# Two Helices and a Loop Against a Flavobacterium Nuclease-Family Domain

The target is the NucA/NucB deoxyribonuclease domain-containing protein from Flavobacterium.

Target sequence: SQDPIRLLGGNPNLYAYVKNTNAWIDIFGLDCKVKVTAGDGVTHDIVATIKKSDFPETAQHIEDAIKKGHPDIVTVDRLNAAAQRTKSLKGIPTKKGFDRDEWPMAMFKEGGSGASVRYINPSDNRGAGSAVGSALSDYPNDTRVLIKIID

Starting binder sequence: QPPLSEAEIMARIRRAVARAKSLGMNDPAERRAYIRILFKANGGLSDKQLKKYLRRVQEEEEAQ

Predicted complex (target, then binder):
Amino acid sequence: SQDPIRLLGGNPNLYAYVKNTNAWIDIFGLDCKVKVTAGDGVTHDIVATIKKSDFPETAQHIEDAIKKGHPDIVTVDRLNAAAQRTKSLKGIPTKKGFDRDEWPMAMFKEGGSGASVRYINPSDNRGAGSAVGSALSDYPNDTRVLIKIID
Amino acid sequence: QPPLSEAEIMARIRRAVARAKSLGMNDPAERRAYIRILFKANGGLSDKQLKKYLRRVQEEEEAQ
């Protein structure tokens, strides 16, 4: 990420206390939590690995969604993210104290209508979304990503 | 993660060139930039390596 405030969507509750710009990124540590490795070059270009210990509720939701037939290979598409979020959350009310987590996320082509939605802890949801977004920030639209969940 | 062999790098570059073309990247410079990004996760390719491998792919395509 080049601008942590923009990656966090302007939500100050997710910011770590910062002594300087470099220390802010290191203290926040979001780039280090989702690891990117090379993909097979056939079905996916990169692998983004998420540890359950870092984002227990988001990681569990993704695993459950994949078991139910949602994709584990997703394609970056930042141009349509807002429209995709509207489609995925249509008819699903907000719930006090929770965020509506989506799998696939709205930043992927496979998101939107029919996505799995789960109420989860806001800190977990926003942390995971920021970590994934930061990890993928250098990769252009149409990059194919295998999402892996590990213990 | 283990480093890729030269054979594996070449196989990945062949597939990446084909994919870039299928995505409408008809400018060779655009394809080169795309491929450079895809290898970032493996520590990247130097400009010299990238030019070498892309030349080999081009030669293979011309021989077909």

Every structure and every outcome described here was computed; no binding was measured.

## Helix 3 and the first turns of helix 1

The first round made one change, Tyr53Phe, in helix 3 of the binder. It came out behind in the prediction, so the starting design remained the reference. Phenylalanine keeps the aromatic ring of tyrosine but lacks its hydroxyl group. Neither version was placed on the target with any confidence, so there were no contacts from which to explain the loss.

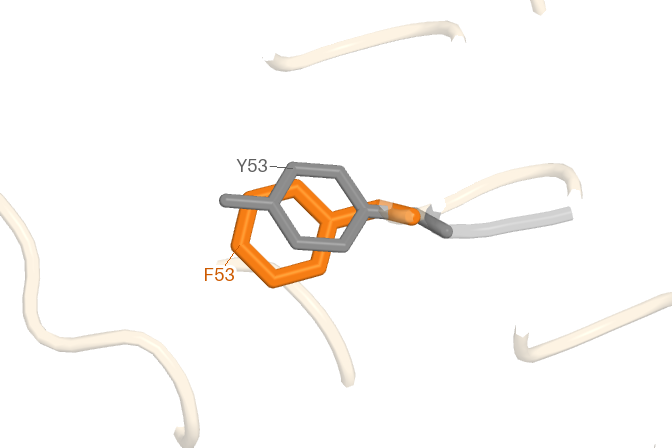
Tyr53Phe, with the old side chain in gray and the new one in orange; no target residue, which would be blue, is close enough to be drawn. Only one of the repeated predictions is pictured each time, with dashes for its possible hydrogen bonds; the text goes by what most predictions agree on, which may be fewer bonds.

The next round combined Arg12Lys and Arg15Gly in helix 1 with Lys40Leu in helix 2. The set was predicted to bind more weakly than the reference, which again stayed in place. Together the changes removed two positive charges and kept a third as lysine. With no reliable placement before or after, the result could not be traced to any one of them, or to a particular contact.

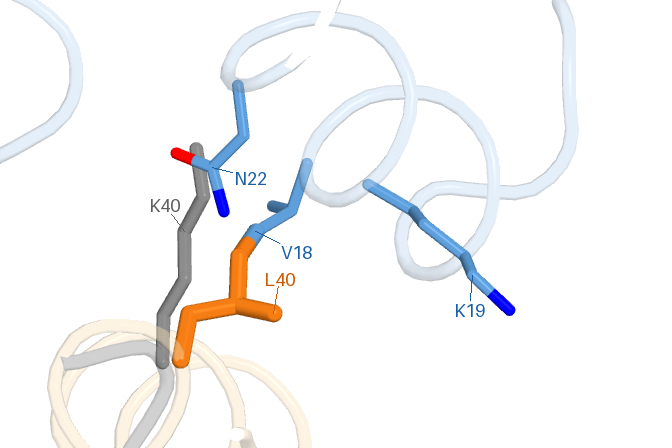
Lys40Leu, drawn with target residues Val18, Lys19 and Asn22.

Position 15 of the binder then changed alone, Arg15Leu. This was computed to be favorable, and the leucine version became the reference. For the first time the model settled on a definite placement, with Leu15 lying against Val42 in a target loop. A plausible reason is that an uncharged, greasy side chain suits a neighbor like valine better than a charged arginine does.

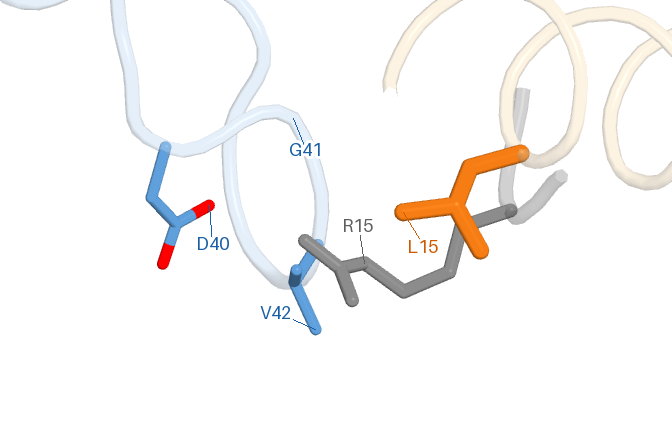
Arg15Leu, drawn with target residues Asp40, Gly41 and Val42.

## Helix 2 and the loop that follows it

Two changes came next: Tyr34Arg in helix 2 and Ala41Pro in the loop after it. The predicted effect was positive and large, and the pair was carried forward. Tyr34 had rested on the target's Pro140. Arg34 kept that contact and added a hydrogen bond to the backbone of Asn141. Pro41 touched the same strand residues as Ala41 had, Thr37 and Ala38. Elsewhere, Leu15 reached Gly41 as well, while Ile37 exchanged Pro140 for Asp138. The added hydrogen bond probably helped, but the two changes were not tested apart, so the gain belongs to the pair.

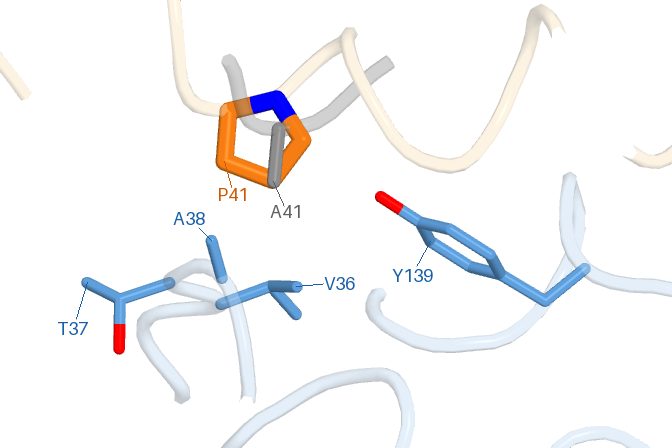
Ala41Pro, drawn with target residues Val36, Thr37, Ala38 and Tyr139.

Arg34Trp followed, on its own, at the position just altered. It was expected to reduce affinity by a wide margin, and arginine was kept. Arg34 had been lying on Pro140 and bonding to the Asn141 backbone; with tryptophan the model no longer found a dependable placement. Tryptophan is large and aromatic but carries no positive charge, and here its bulk apparently did not make up for what arginine had offered.

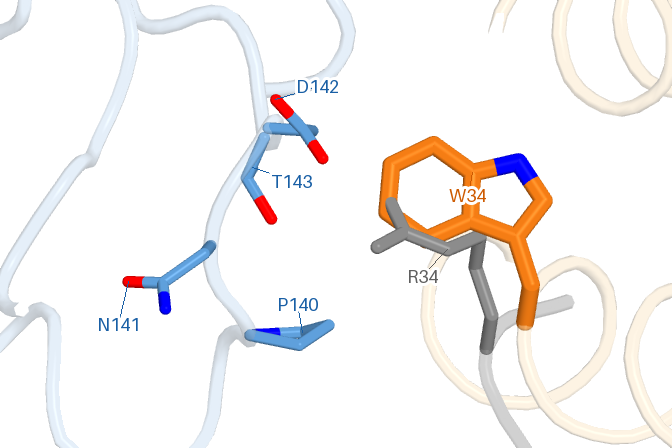
Arg34Trp, drawn with target residues Pro140, Asn141, Asp142 and Thr143.

## The faces of helices 1 and 2 that meet the target

The following round joined Leu15Ile and Arg19Gln in helix 1 with Ile37Ser in helix 2. In the prediction it fell far behind the reference, which did not change. Three sets of contacts were at stake: Leu15 on Gly41 and Val42, Arg19 on Arg144 with a hydrogen bond to the Asp142 backbone, and Ile37 on Asp138 and Tyr139. None could be confirmed afterward, because the placement was lost. Serine is smaller and more polar than isoleucine, which may have cost packing, but the three effects cannot be separated here.

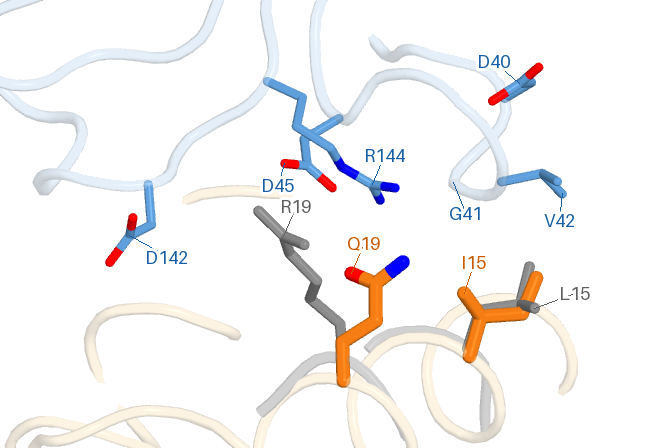
Arg19Gln and Leu15Ile, laid onto the earlier design's pose, with target residues Asp40, Gly41, Val42, Asp45, Asp142 and Arg144.

Gln1Gly, Arg12Lys and Ile37Phe were then tried together, at the binder's first residue, in helix 1 and in helix 2. The combination was computed to be strongly unfavorable, and the reference held. Before the round, Gln1 packed against Thr37 and bonded to the Ala38 backbone, Arg12 only grazed Ala38 and Gly39, and Ile37 sat on Asp138 and Tyr139. Afterward no trustworthy placement remained. Glycine has no side chain with which to replace the glutamine contacts, and phenylalanine is bulkier than isoleucine; either could have contributed.

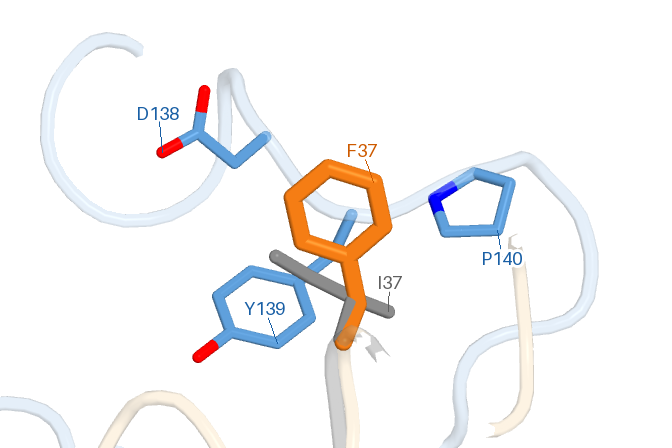
Ile37Phe, laid onto the earlier design's pose, with target residues Asp138, Tyr139 and Pro140.

The next set was Ala16Leu in helix 1, Phe39Met in helix 2 and Asn42Leu in the loop beyond it. It was predicted to bind more tightly than the reference and took its place. Leu42 packed on the target's Ala38, which Asn42 had hardly reached; a nonpolar side chain is a natural partner for alanine. Leu16 came only marginally near Asp45, and residue 39 had no lasting target contact in either form.

The rest of the interface shifted too. Arg12 gained a hydrogen bond to the Asp40 backbone and lay against Gly41, and Ile37 moved from Asp138 to Pro140. In exchange, Gln1 left Thr37 and Lys40 lost a salt bridge with Asp138. The balance was favorable, but no single change can claim it.

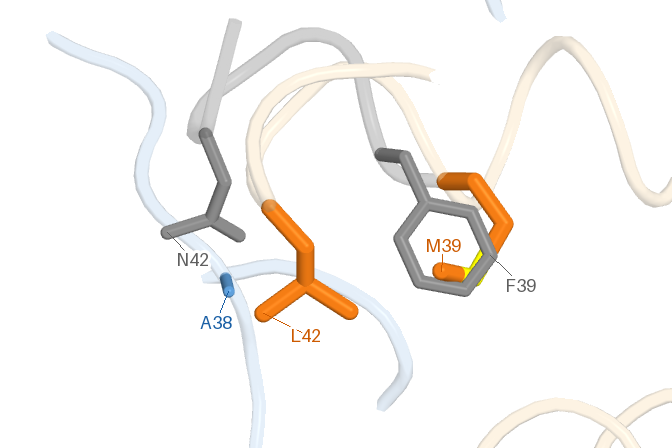
Asn42Leu and Phe39Met, drawn with target residue Ala38.

## The arginines and their leucine neighbors

Arg12Tyr in helix 1 and Arg34Ile in helix 2 were changed together. The prediction turned sharply negative, and both arginines stayed. In the reference, Arg12 bonded to the backbones of Gly39 and Asp40 and packed on Gly41, while Arg34 did the same kind of work at Asn141 and Asp142, also resting on Pro140. With both replaced, the placement became unreliable. The likely problem is the loss of two long, positively charged side chains able to hydrogen-bond to the target backbone, though the share of each is unknown.

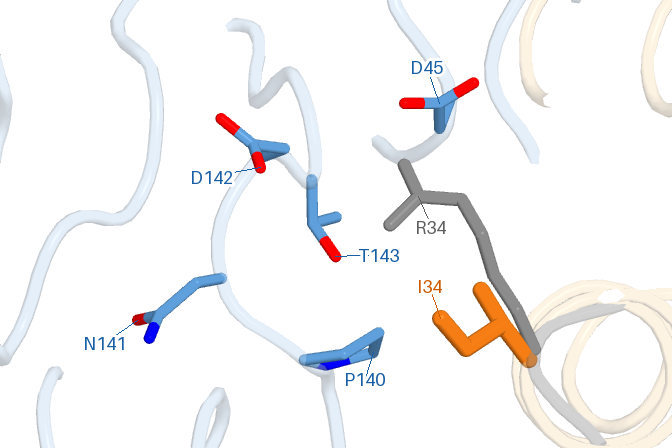
Arg34Ile, laid onto the earlier design's pose, with target residues Asp45, Pro140, Asn141, Asp142 and Thr143.

Leu23Ile, near the end of helix 1, was a single change. Its predicted effect was close to neutral, and the reference was left as it was. Both side chains packed on Asp142. Leucine and isoleucine are equally greasy and the same size, which fits the lack of any clear difference.

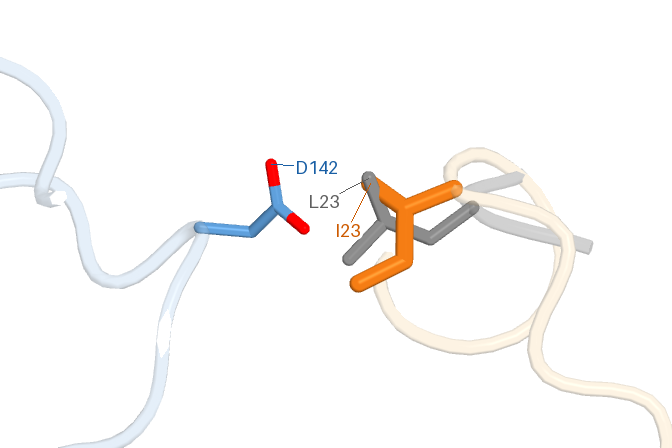
Leu23Ile, drawn with target residue Asp142.

Another round brought together Arg34Ala and Leu38Phe in helix 2 and Pro41Ala in the following loop. It was expected to reduce affinity greatly, and nothing was carried forward. Arg34 had its contacts with Pro140, Asn141 and Asp142; Leu38 packed on Asp45 and Tyr139; Pro41 covered Thr37, Ala38 and Tyr139. The changed binder had no dependable placement. Alanine cannot reproduce arginine's reach, charge or hydrogen bonds, which probably accounts for part of the loss, but the other two changes may have added to it.

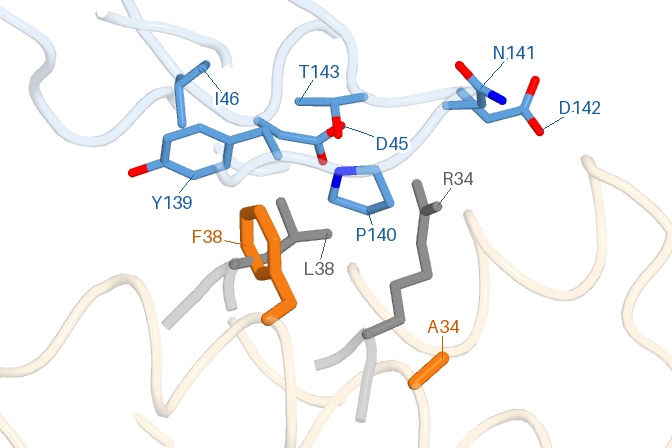
Leu38Phe and Arg34Ala, laid onto the earlier design's pose, with target residues Asp45, Ile46, Tyr139, Pro140, Asn141, Asp142 and Thr143.

Arg34Lys and Leu38Trp revisited two of those helix 2 positions. The pair came out far behind in the prediction, and the reference stood. This time the binder kept a clear placement, so the contacts can be compared. Lys34 still touched Pro140 but lost the packing on Asp142 and the hydrogen bonds to the Asn141 and Asp142 backbones. Trp38 stayed on Asp45, left Tyr139, and gained Pro140 and Thr143, including a hydrogen bond to Thr143. Arg19 also formed a salt bridge with Asp45. These gains evidently did not compensate. Lysine keeps the positive charge, so charge alone seems not to be enough at position 34, although Trp38 may share the blame.

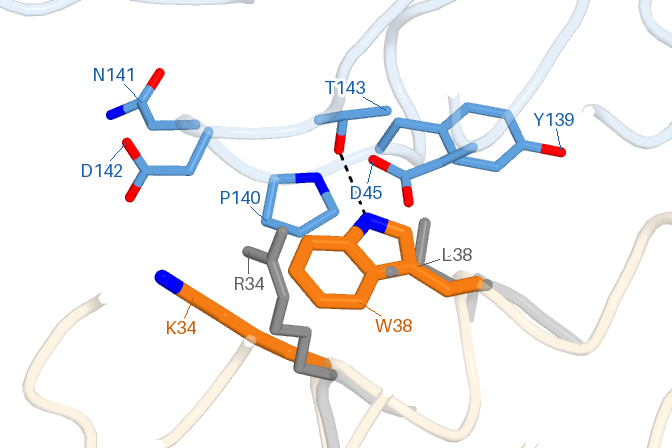
Leu38Trp and Arg34Lys, drawn with target residues Asp45, Tyr139, Pro140, Asn141, Asp142 and Thr143.

## The loop after helix 2, and helix 1 again

Pro41Phe and Leu42Ile altered neighboring loop residues. The pair was computed to be highly unfavorable, and the reference was retained. Pro41 had packed on Thr37, Ala38 and Tyr139, and Leu42 on Ala38; the model could not place the new version reliably. Phenylalanine is much larger than proline and may not have been accommodated there, but this round alone could not separate the two changes.

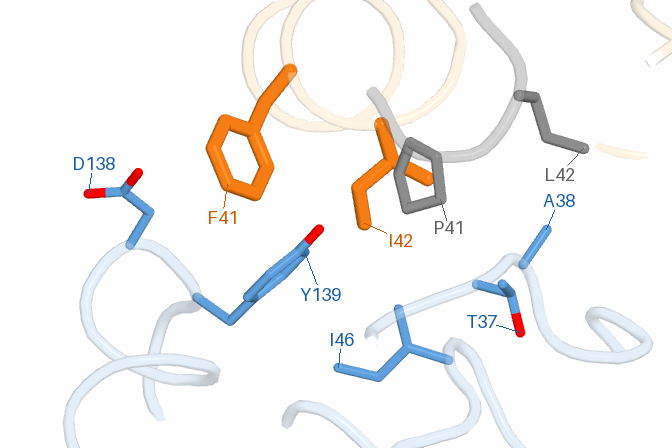
Pro41Phe and Leu42Ile, laid onto the earlier design's pose, with target residues Thr37, Ala38, Ile46, Asp138 and Tyr139.

Leu15Ile, seen earlier in a group, was now tested by itself. It was predicted to bind more weakly, and leucine remained. Leu15 packed on Gly41, whereas Ile15 made only slight contact with it. The two side chains are equal in size and greasiness, so their different branching is the probable cause of the poorer fit.

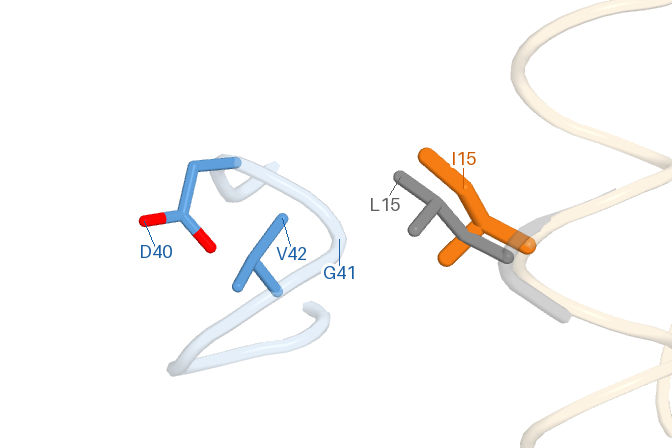
Leu15Ile, drawn with target residues Asp40, Gly41 and Val42.

Leu42Ile was likewise tried alone. The prediction went against it, and the reference kept Leu42. Isoleucine still packed on Ala38, so the direct contact does not explain the result. What did disappear was the hydrogen bond from Arg12 to the Asp40 backbone, a possible indirect cost.

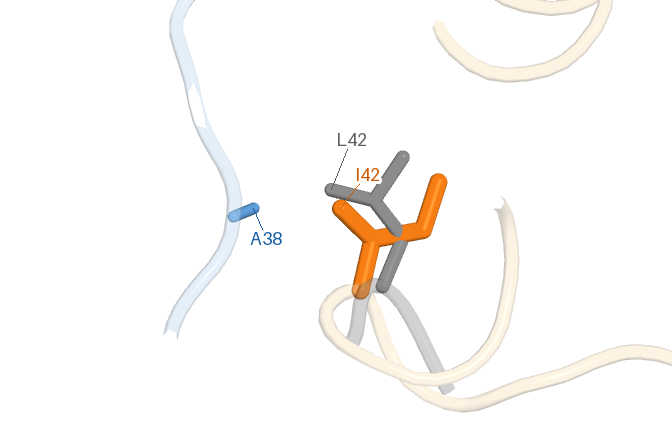
Leu42Ile, drawn with target residue Ala38.

Arg12His and Arg19Lys, both in helix 1, were changed together. Their predicted effect was negative and large, and both arginines were kept. Arg12 had held the Gly39 and Asp40 backbones and packed on Gly41. Arg19 had bonded to the Asp142 backbone and packed on Arg144, despite the like charges lying close together. No confident placement survived. Histidine is shorter than arginine, and lysine has fewer groups for hydrogen bonding, so either change could have weakened these contacts.

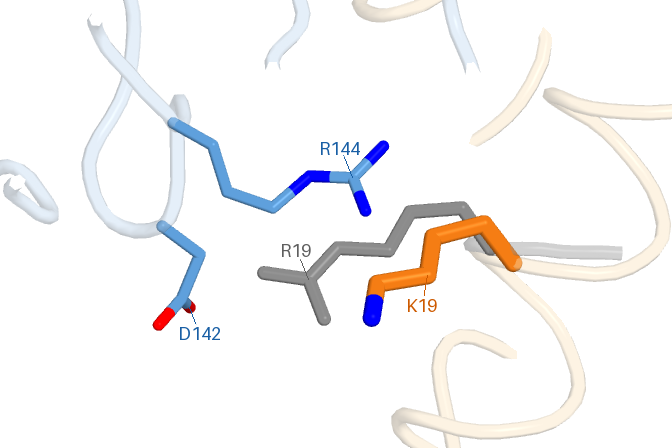
Arg19Lys, laid onto the earlier design's pose, with target residues Asp142 and Arg144.

## The best design and what this target wants

The best design overall was the one that gained Leu16, Met39 and Leu42, on top of the earlier Leu15, Arg34 and Pro41. It was predicted to be far better than the starting binder, with a confidently modelled interface.

Final binder sequence: QPPLSEAEIMARIRLLVARAKSLGMNDPAERRARIRILMKPLGGLSDKQLKKYLRRVQEEEEAQ

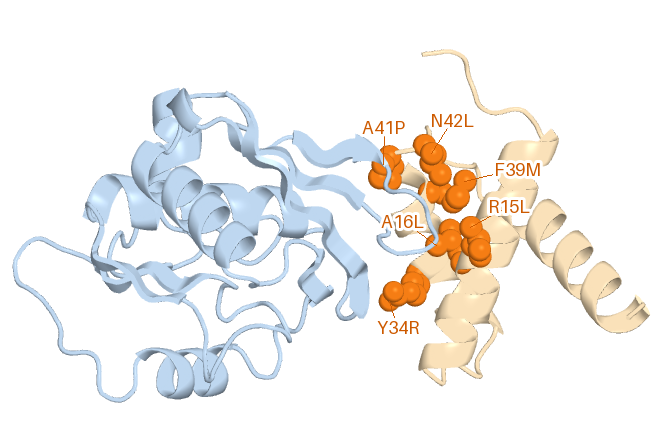
The whole final complex, with the target in pale blue, the binder in pale orange, and the side chains that differ from the start as orange spheres.

The predictions favor a binder that joins arginines reaching the target's backbone to compact, nonpolar side chains between them.

Position 34 has the strongest support for arginine, which meets Pro140, Asn141 and Asp142. Tryptophan alone was predicted to be far worse, and isoleucine, alanine and lysine all fared badly in company with other changes. Arginine also looks preferable at 12, facing Gly39 to Gly41, and at 19, facing Asp142 and Arg144, but their substitutes were never tested singly.

Position 15 wants leucine against Gly41: arginine and isoleucine each compared poorly with it. Leucine is also favored over isoleucine at 42, beside Ala38, while position 23, on Asp142, appears to accept either.

Ile37, Leu38 and Pro41 fill the space around Tyr139 and its neighbors. Polar serine or larger phenylalanine at 37, aromatic residues at 38, and alanine or phenylalanine at 41 appeared only in combinations that lost ground, so keeping the present residues is the cautious choice.

The changes to avoid, on these predictions, are replacing the backbone-bonding arginines, even with lysine, and assuming that a bulkier aromatic side chain will improve the packing.